The site on the bacterial protein Cpp29 poses a mixed chemical problem. Its helices, strands and loops present aromatic and aliphatic side chains right beside charged ones, so a binder has to cover nonpolar surface while leaving polar groups with either a partner or access to water. The binder here is a 94-residue minibinder that meets the site with its strands and loops.

Target sequence: MAYPLLGTKIVLDEEKILREGKYNLEDMYKAIDEIAQDCKLIKKDKYTYHCMGDKNDLARLGNFVYGNLMEIAWFTKNIKEWIWISEKEGNEELIGDEMGVW

Starting binder: SLYAFSERITKRELFELLEKLKREFGYEEVYERVESFLREQIKEASEEEEFTVAVWVIPDGAIIFVKSKKRGIELEADYSYDSGVLNLEKKILN

Modelled complex:
């Protein structure tokens, strides 16, 4: 039986990042891609990552979102759109939780 | 999320929280396994020792983290309602 899609969409506040000049925008997306790869997510496009579609999908997505990105200050301070994608349960906006201390 | 919690709480409060989650969301056997895992991993801690605890209950499942910088550990429990898989993991922090 196929598992429902789980994933996440991540759009950094690119105008803010370029204006402030503290970080290199492409390096930030590259870092996010590397974390996603370490968590065994599949990159679908510039902003979108999907789980592999197996029984471990929740653990992998949870680790990426909550176990990694939520505790990274350069990420949480510069996020513009951050969506939890769930085919079965519907999408949810993740911005609004301040979880930058682990 | 159906429930979100992120606070620095004592060992005693952590297990009170797990009991609350079990009563509110069901899945009693899962939360008992999570409790057993956590108690074993922090058995040396006093009831007053504090941990950084994060819980998210979302439609897809439950995600629980327990972190101690003092002990250099991070404990994770994830339960998928869809697959029925419970992941229990200990990580050593740098």
């Amino acid at each position: 039986m196929a598992y429902p899609l789980l994933g996440t969409k991540i759009v950094l506040d690119e105008e803010k990042i370029l204006r402030e000049g503290k970080y290199n925008l492409e390096d930030m997306y590259k870092a996010i891609d590397e974390i996603a790869q370490d968590c065994k997510l599949i990159k679908k496009d510039k902003y979108t990552y999907h789980c592999m579609g197996d029984k471990n999908d929740l653990a992998r997505l949870g680790n990426f979102v909550y176990g990694n990105l939520m505790e990274i200050a350069w990420f949480t301070k510069n996020i513009k759109e951050w969506i939890w994608i769930s085919e079965k349960e519907g999408n949810e906006e993740l911005i609004g939780d301040e979880m930058g201390v682990w | 999320s159906l429930y979100a919690f992120s606070e620095r709480i004592t060992k005693r409060e952590l297990f009170e929280l797990l009991e609350k989650l079990k009563r509110e969301f069901g899945y009693e056997e899962v939360y008992e396994r999570v409790e057993s895992f956590l108690r074993e991993q922090i058995k040396e801690a006093s009831e007053e020792e504090e941990f950084t605890v994060a819980v998210w209950v979302i439609p897809d499942g439950a995600i629980i983290f327990v972190k101690s910088k003092k002990r250099g550990i991070e404990l994770e429990a994830d339960y998928s309602y869809d697959s029925g898989v419970l992941n229990l993991e200990k990580k050593i922090l740098n």

All structures and binding effects below come from computation, and none from measurement. Each step makes one or more replacements in the parent, the best design up to that point, and is compared with it. Replacements are always in the binder, and target residues are labelled as such.

## Step 1: D60, E76 and D82

Introduced into the binder, D60->E/E76->S/D82->Y gives a predicted affinity that is conserved. In its loop, E60 keeps the hydrogen bonds to target W84 and S86 and also reaches target L6. Y82 trades a salt bridge with target K88 for a hydrogen bond to target E89, while S76 gives up only glancing contacts. The parent stays.

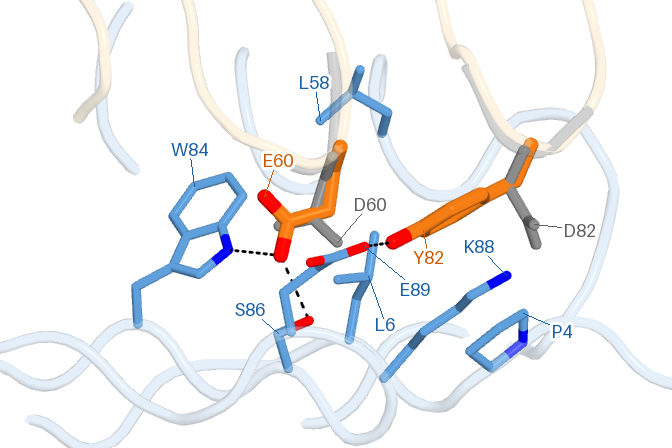
D60->E and D82->Y near target W84, S86, K88 and E89, with old side chains in gray, new ones in orange and target residues in blue. Only one of the repeated predictions is pictured each time, with dashes for its possible hydrogen bonds; only those that persist from model to model count as bonds in the text.

## Step 2: S1, I63 and K67

The predicted effect of S1->D/I63->W/K67->H on binding is strongly negative. In the parent, S1 makes a backbone hydrogen bond to target E92, I63 rests on target Y66, and K67 pairs with target E71. The variant cannot be placed reliably, so crowding by the tryptophan on strand 3 is only one possible cause.

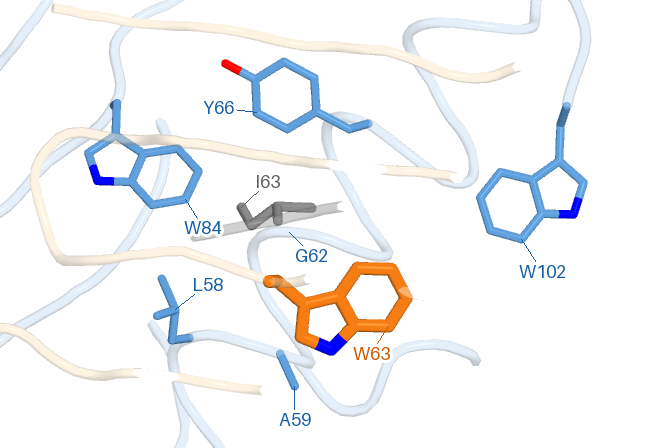
I63->W among target L58, G62, Y66 and W84.

## Step 3: K69, Y79 and S83

If K69->S/Y79->L/S83->K is applied, binding is expected to go down sharply. Only loop residue S83 has a firm contact in the parent, with target Y3. Y79 grazes target L58, and K69 has no lasting partner. No dependable complex emerges, and these light contacts do not explain so large a loss.

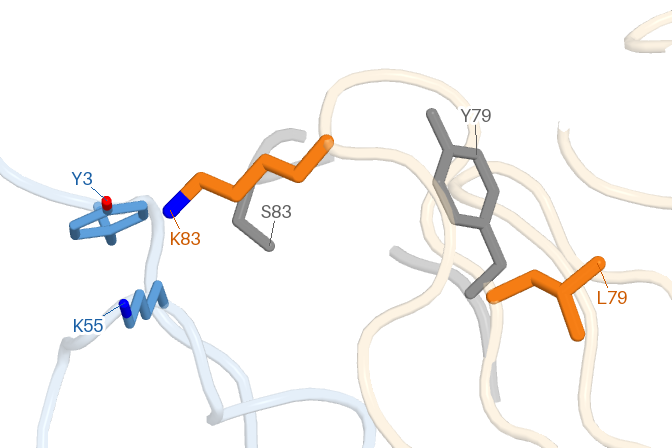
S83->K and Y79->L, overlaid on the parent's pose, near target Y3 and K55.

## Step 4: G61, A62 and V85

With G61->S/A62->S/V85->L present, the binder's modelled hold loosens greatly. The parent's G61 and A62, on strand 3, skim target L58, and V85 on strand 5 lies against target K55. Each replacement adds bulk, perhaps more than fits, but the variant's position is too uncertain to tell.

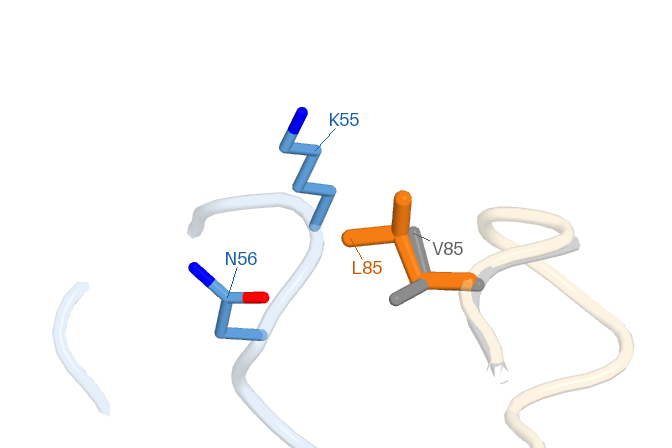
V85->L, overlaid on the parent's pose, beside target K55 and N56.

## Step 5: S80

For S80->I, the prediction is a major setback. The serine on strand 4 sits against target L58, and with isoleucine there the binder finds no convincing placement. A leucine neighbour would normally suit a nonpolar partner, so the likely trouble is a lack of room for the branched side chain.

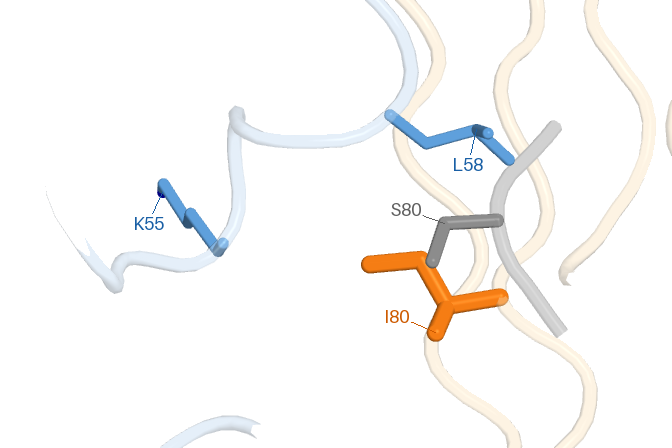
S80->I next to target K55 and L58.

## Step 6: F65 and V85

F65->D/V85->M gives a computed affinity that is severely compromised. In the parent, F65 on strand 3 covers target Y66, G67 and W102, and V85 meets target K55. The variant has no trustworthy bound structure. Putting a carboxylate on an aromatic patch is plausibly costly, though its effect cannot be separated from the methionine's.

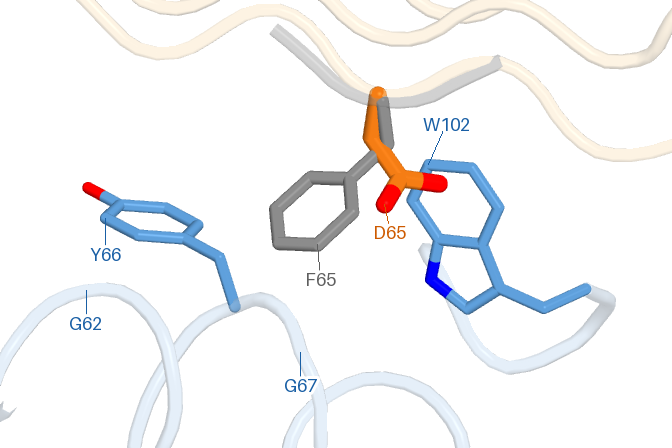
F65->D, overlaid on the parent's pose, with target Y66, G67 and W102.

## Step 7: S6 and T52

The effect of S6->K/T52->N on modelled binding is strongly positive. S6 on strand 1 has no stable partner, whereas K6 forms a salt bridge with target E71, hydrogen bonds to the backbone of target G100 and lies along target W102. Lysine suits this spot, offering a hydrocarbon stem to the ring and a charged tip to the oxygens. N52 on strand 2 touches target W102 just as threonine does. The contacts point to K6, although neither replacement is tested alone. Both carry forward.

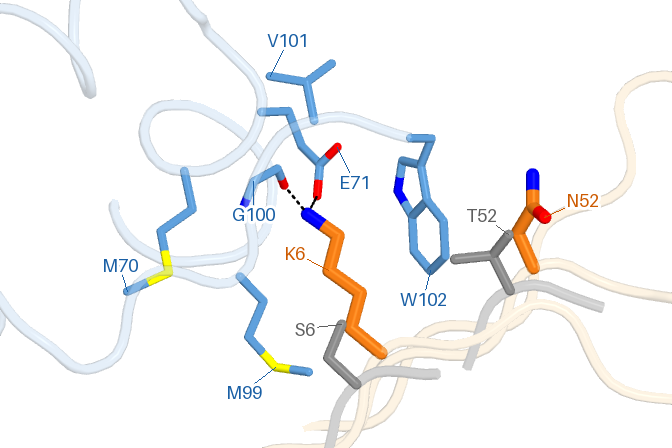
S6->K and T52->N with target E71, G100 and W102.

## Step 8: D82

If D82->Y is applied alone, predicted binding stays flat. The tyrosine keeps the loop against target P4 and K88 and adds target Y3, but the salt bridge to target K88 goes, as does the contact of S83 with target Y3. Gains and losses seem to cancel, and the parent is retained.

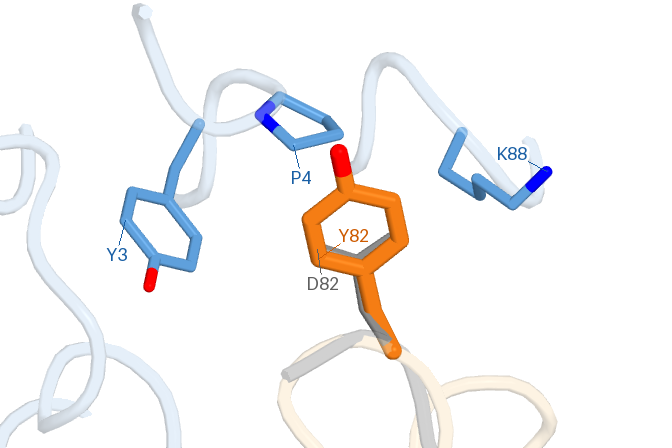
D82->Y beside target Y3, P4 and K88.

## Step 9: K6, W56 and D78

Once K6->V/W56->L/D78->V is present, the hold is predicted to loosen drastically, and no reliable complex is obtained. Valine has neither the reach nor the charge for K6's bonds to target E71 and G100, and leucine offers target Y66 less surface than W56. Either could matter, and the effect of replacing D78, against target A59, is unresolved.

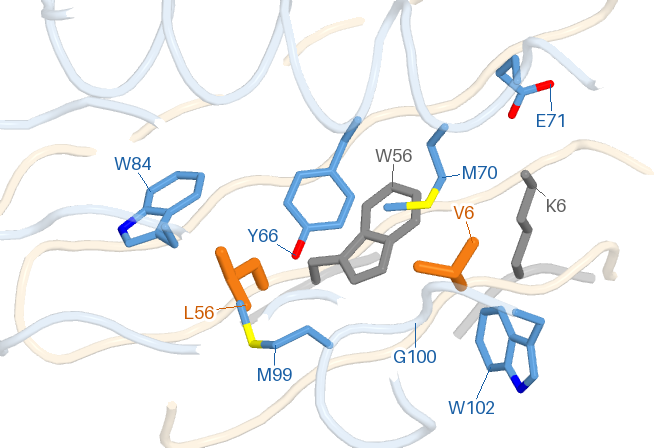
K6->V and W56->L near target Y66, E71, G100 and W102.

## Step 10: D78

D78->I amounts to a large predicted improvement. On strand 4, aspartate meets only target A59, while isoleucine covers both L58 and A59 on that target helix. The gain probably comes from matching a nonpolar patch with a side chain that has no charge to desolvate. Elsewhere, E76 gains a hydrogen bond to target N63 and S1 loses one to target D97. This variant becomes the parent.

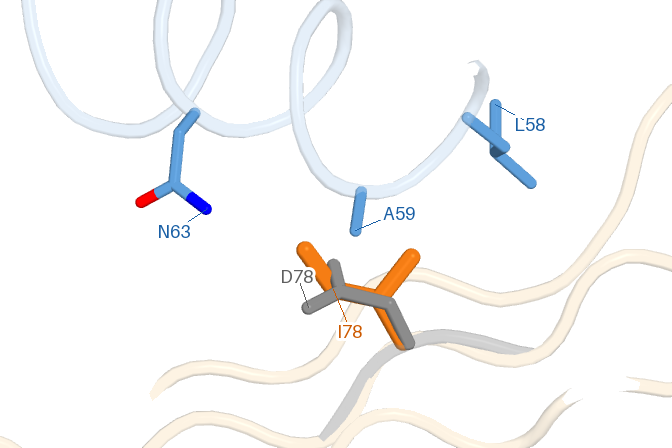
D78->I with target L58, A59 and N63.

## Step 11: P59

Introducing P59->N leaves the computed affinity about the same. The asparagine keeps this loop against target E89 and adds a hydrogen bond to target E92. However, D60 now lies close to the like charge of target E89, which may offset the new bond. Proline stays.

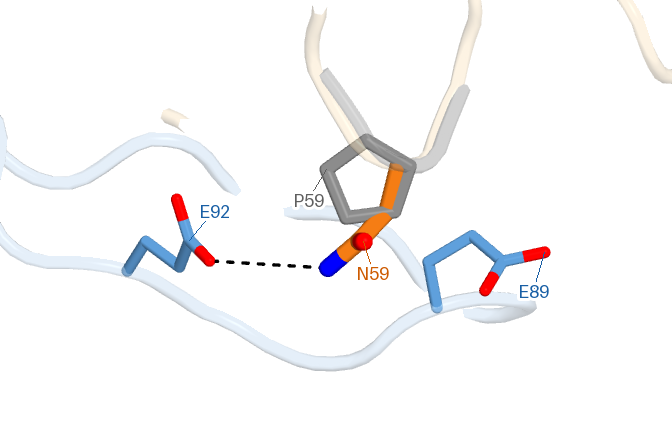
P59->N near target E89 and E92.

## Step 12: W56

The expected effect of W56->V on binding is negative. Valine on strand 2 still touches target Y66, and K67 gains a salt bridge with target E71. Presumably neither makes up for the broad face of the indole ring.

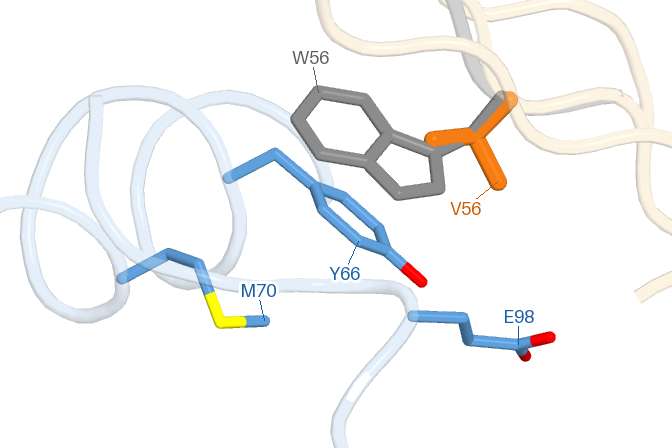
W56->V with target Y66, M70 and E98.

## Step 13: W56 again

If W56->Y is applied instead, binding is predicted to stay level. Tyrosine also lies against target Y66. Set beside valine, this suggests that the position needs a large aromatic surface, which either ring can supply. The parent keeps its tryptophan.

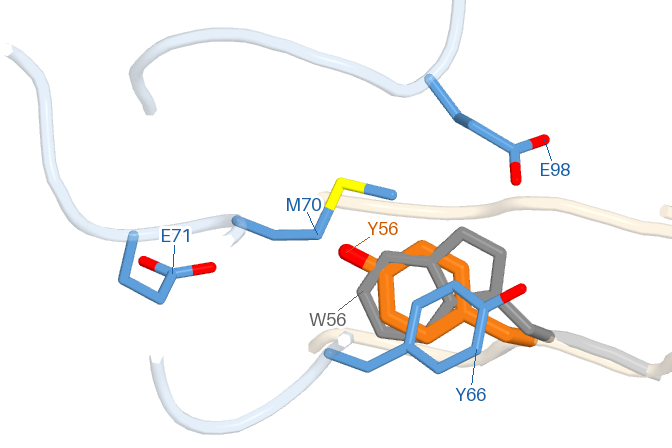
W56->Y with target Y66, M70, E71 and E98.

## Step 14: E7

With E7->V in place, the computed hold loosens. Both side chains, on strand 1, only brush target W102, so the contacts do not account for the loss.

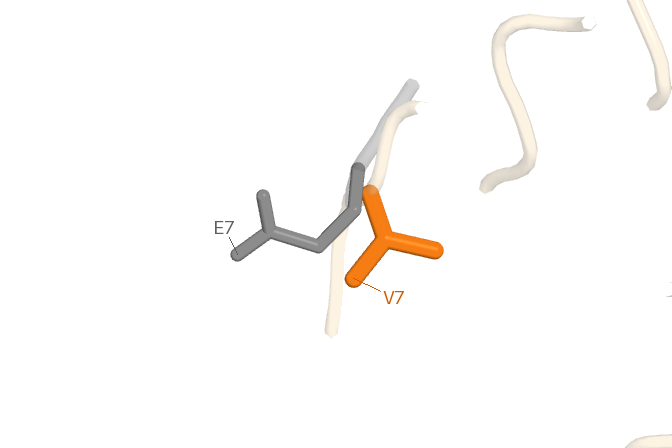
E7->V, with no target residue near enough to show.

## Step 15: I63, S80 and D82

For I63->W/S80->M/D82->W, the modelled result is a severe setback. W63 extends beyond target Y66 to target L58, G62 and W84, and M80 stays on target L58. W82 still touches target K88 but loses the salt bridge and the contact with target P4. Meanwhile, E76 loses its hydrogen bond to target N63, and S83 lets go of target K55. The combined bulk may prop the surfaces apart, even as W63 touches more of the target.

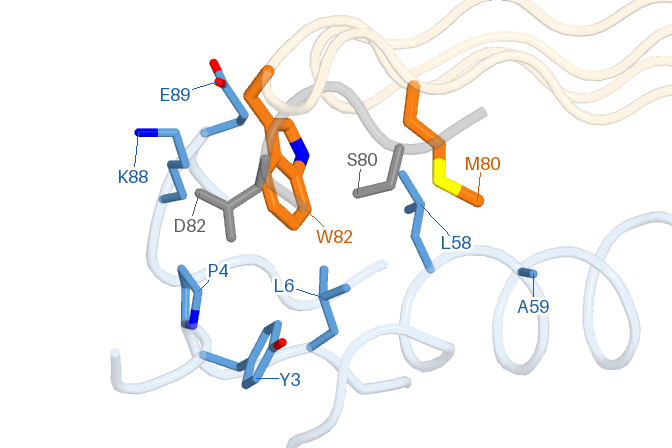
D82->W and S80->M near target P4, L58 and K88.

## Step 16: A62, E76 and D82

Introduced together, A62->I/E76->S/D82->Y gives a predicted affinity that is improved. I62, like alanine, only skims target L58. Y82 exchanges the salt bridge for ring packing across target Y3, P4 and K88. Positions 76 and 91 lose their hydrogen bonds to target N63, while I78 gains contact with target G62.

Better nonpolar packing may outweigh the lost polar bonds. Since D82->Y is neutral on earlier parents in steps 1 and 8, the gain seems to involve the accompanying replacements or the changed parent. All three carry forward.

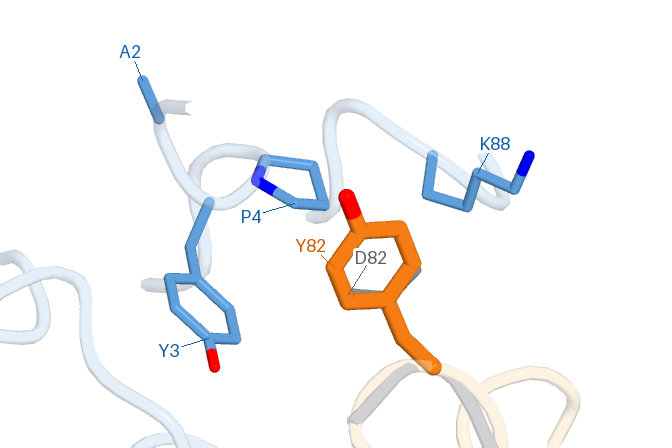
D82->Y with target A2, Y3, P4 and K88.

## Step 17: P59 and Y79

The computed effect of P59->H/Y79->V on binding is strongly negative. H59 still meets target E89 and V79 still grazes target L58, so the contacts offer no explanation. Y79 is also replaced in step 3 and might support the binder's own fold, but it is never tested alone.

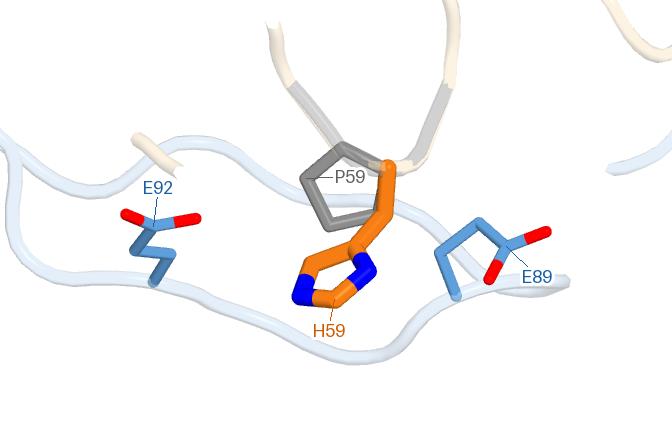
P59->H beside target E89 and E92.

## Step 18: D60, K67 and binder E89

If D60->S/K67->R/E89->K is applied, modelled binding goes down. S60 stays against target L58 but loses the hydrogen bonds to target W84 and S86, and K89 drops a faint contact with target N63. In return, R67 makes a salt bridge with target E71 and bonds to the backbone of target G67, and Y82 swaps contact with target Y3 for a hydrogen bond to target E89. Losing the carboxylate at 60, which glutamate preserves in step 1, may outweigh these gains.

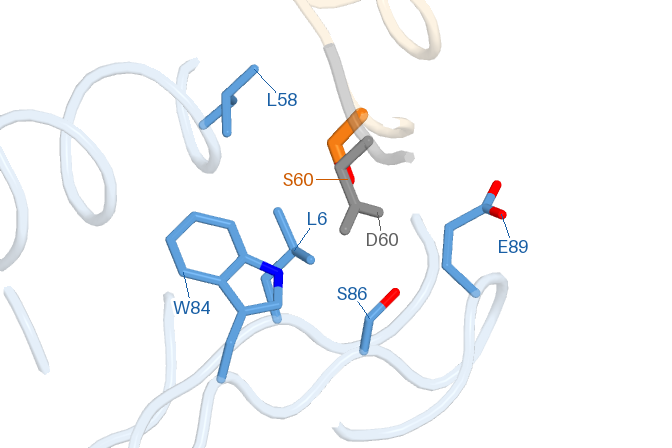
D60->S with target L58, W84, S86 and E89.

## Step 19: I58, D60 and Y82

With I58->A/D60->G/Y82->E present, the hold is expected to loosen greatly. A58 on strand 2 no longer reaches target W84, and G60 has no side chain to bond with target W84 and S86. W56 also loses contact with target M70. E82 restores a salt bridge to target K88, which apparently cannot compensate for the contacts lost around target W84.

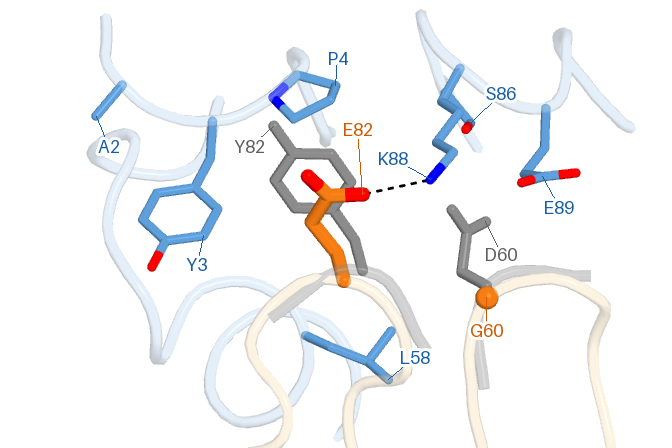
Y82->E and D60->G near target Y3, P4, L58, S86 and K88.

## What Cpp29 wants from a binder

The best design is that of step 16. It carries S6->K/T52->N/A62->I/E76->S/D78->I/D82->Y, has a confidently modelled interface, and is predicted to bind far better than the start.

Final binder: SLYAFKERITKRELFELLEKLKREFGYEEVYERVESFLREQIKEASEEEEFNVAVWVIPDGIIIFVKSKKRGIELSAIYSYYSGVLNLEKKILN

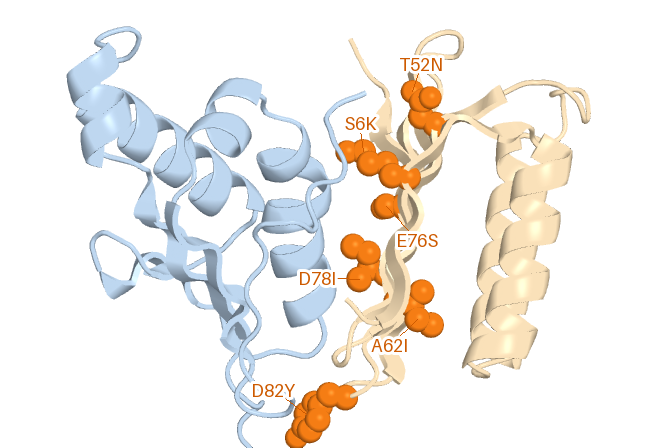
The final complex, with the target in pale blue, the binder in pale orange and side chains that differ from the start as orange spheres.

The predictions favor a nonpolar strand face against the target's helices. That means isoleucine at 78 on target L58, A59 and G62, and a large aromatic at 56 joining I63 and F65 around target Y66. Around this core they favor well-matched polar groups: lysine at 6 for target E71, G100 and W102, and a carboxylate at 60 for target W84 and S86, with I58 alongside. Position 82 is more flexible, accepting aspartate or tyrosine beside target K88.

Single replacements argue against aspartate at 78, isoleucine in place of the small S80, and valine at 56 or 7. With less certainty, because the replacements come in groups, the predictions also disfavor tryptophan at 63, an acid at 65, trimming I58 or D60, and removing K6 or Y79.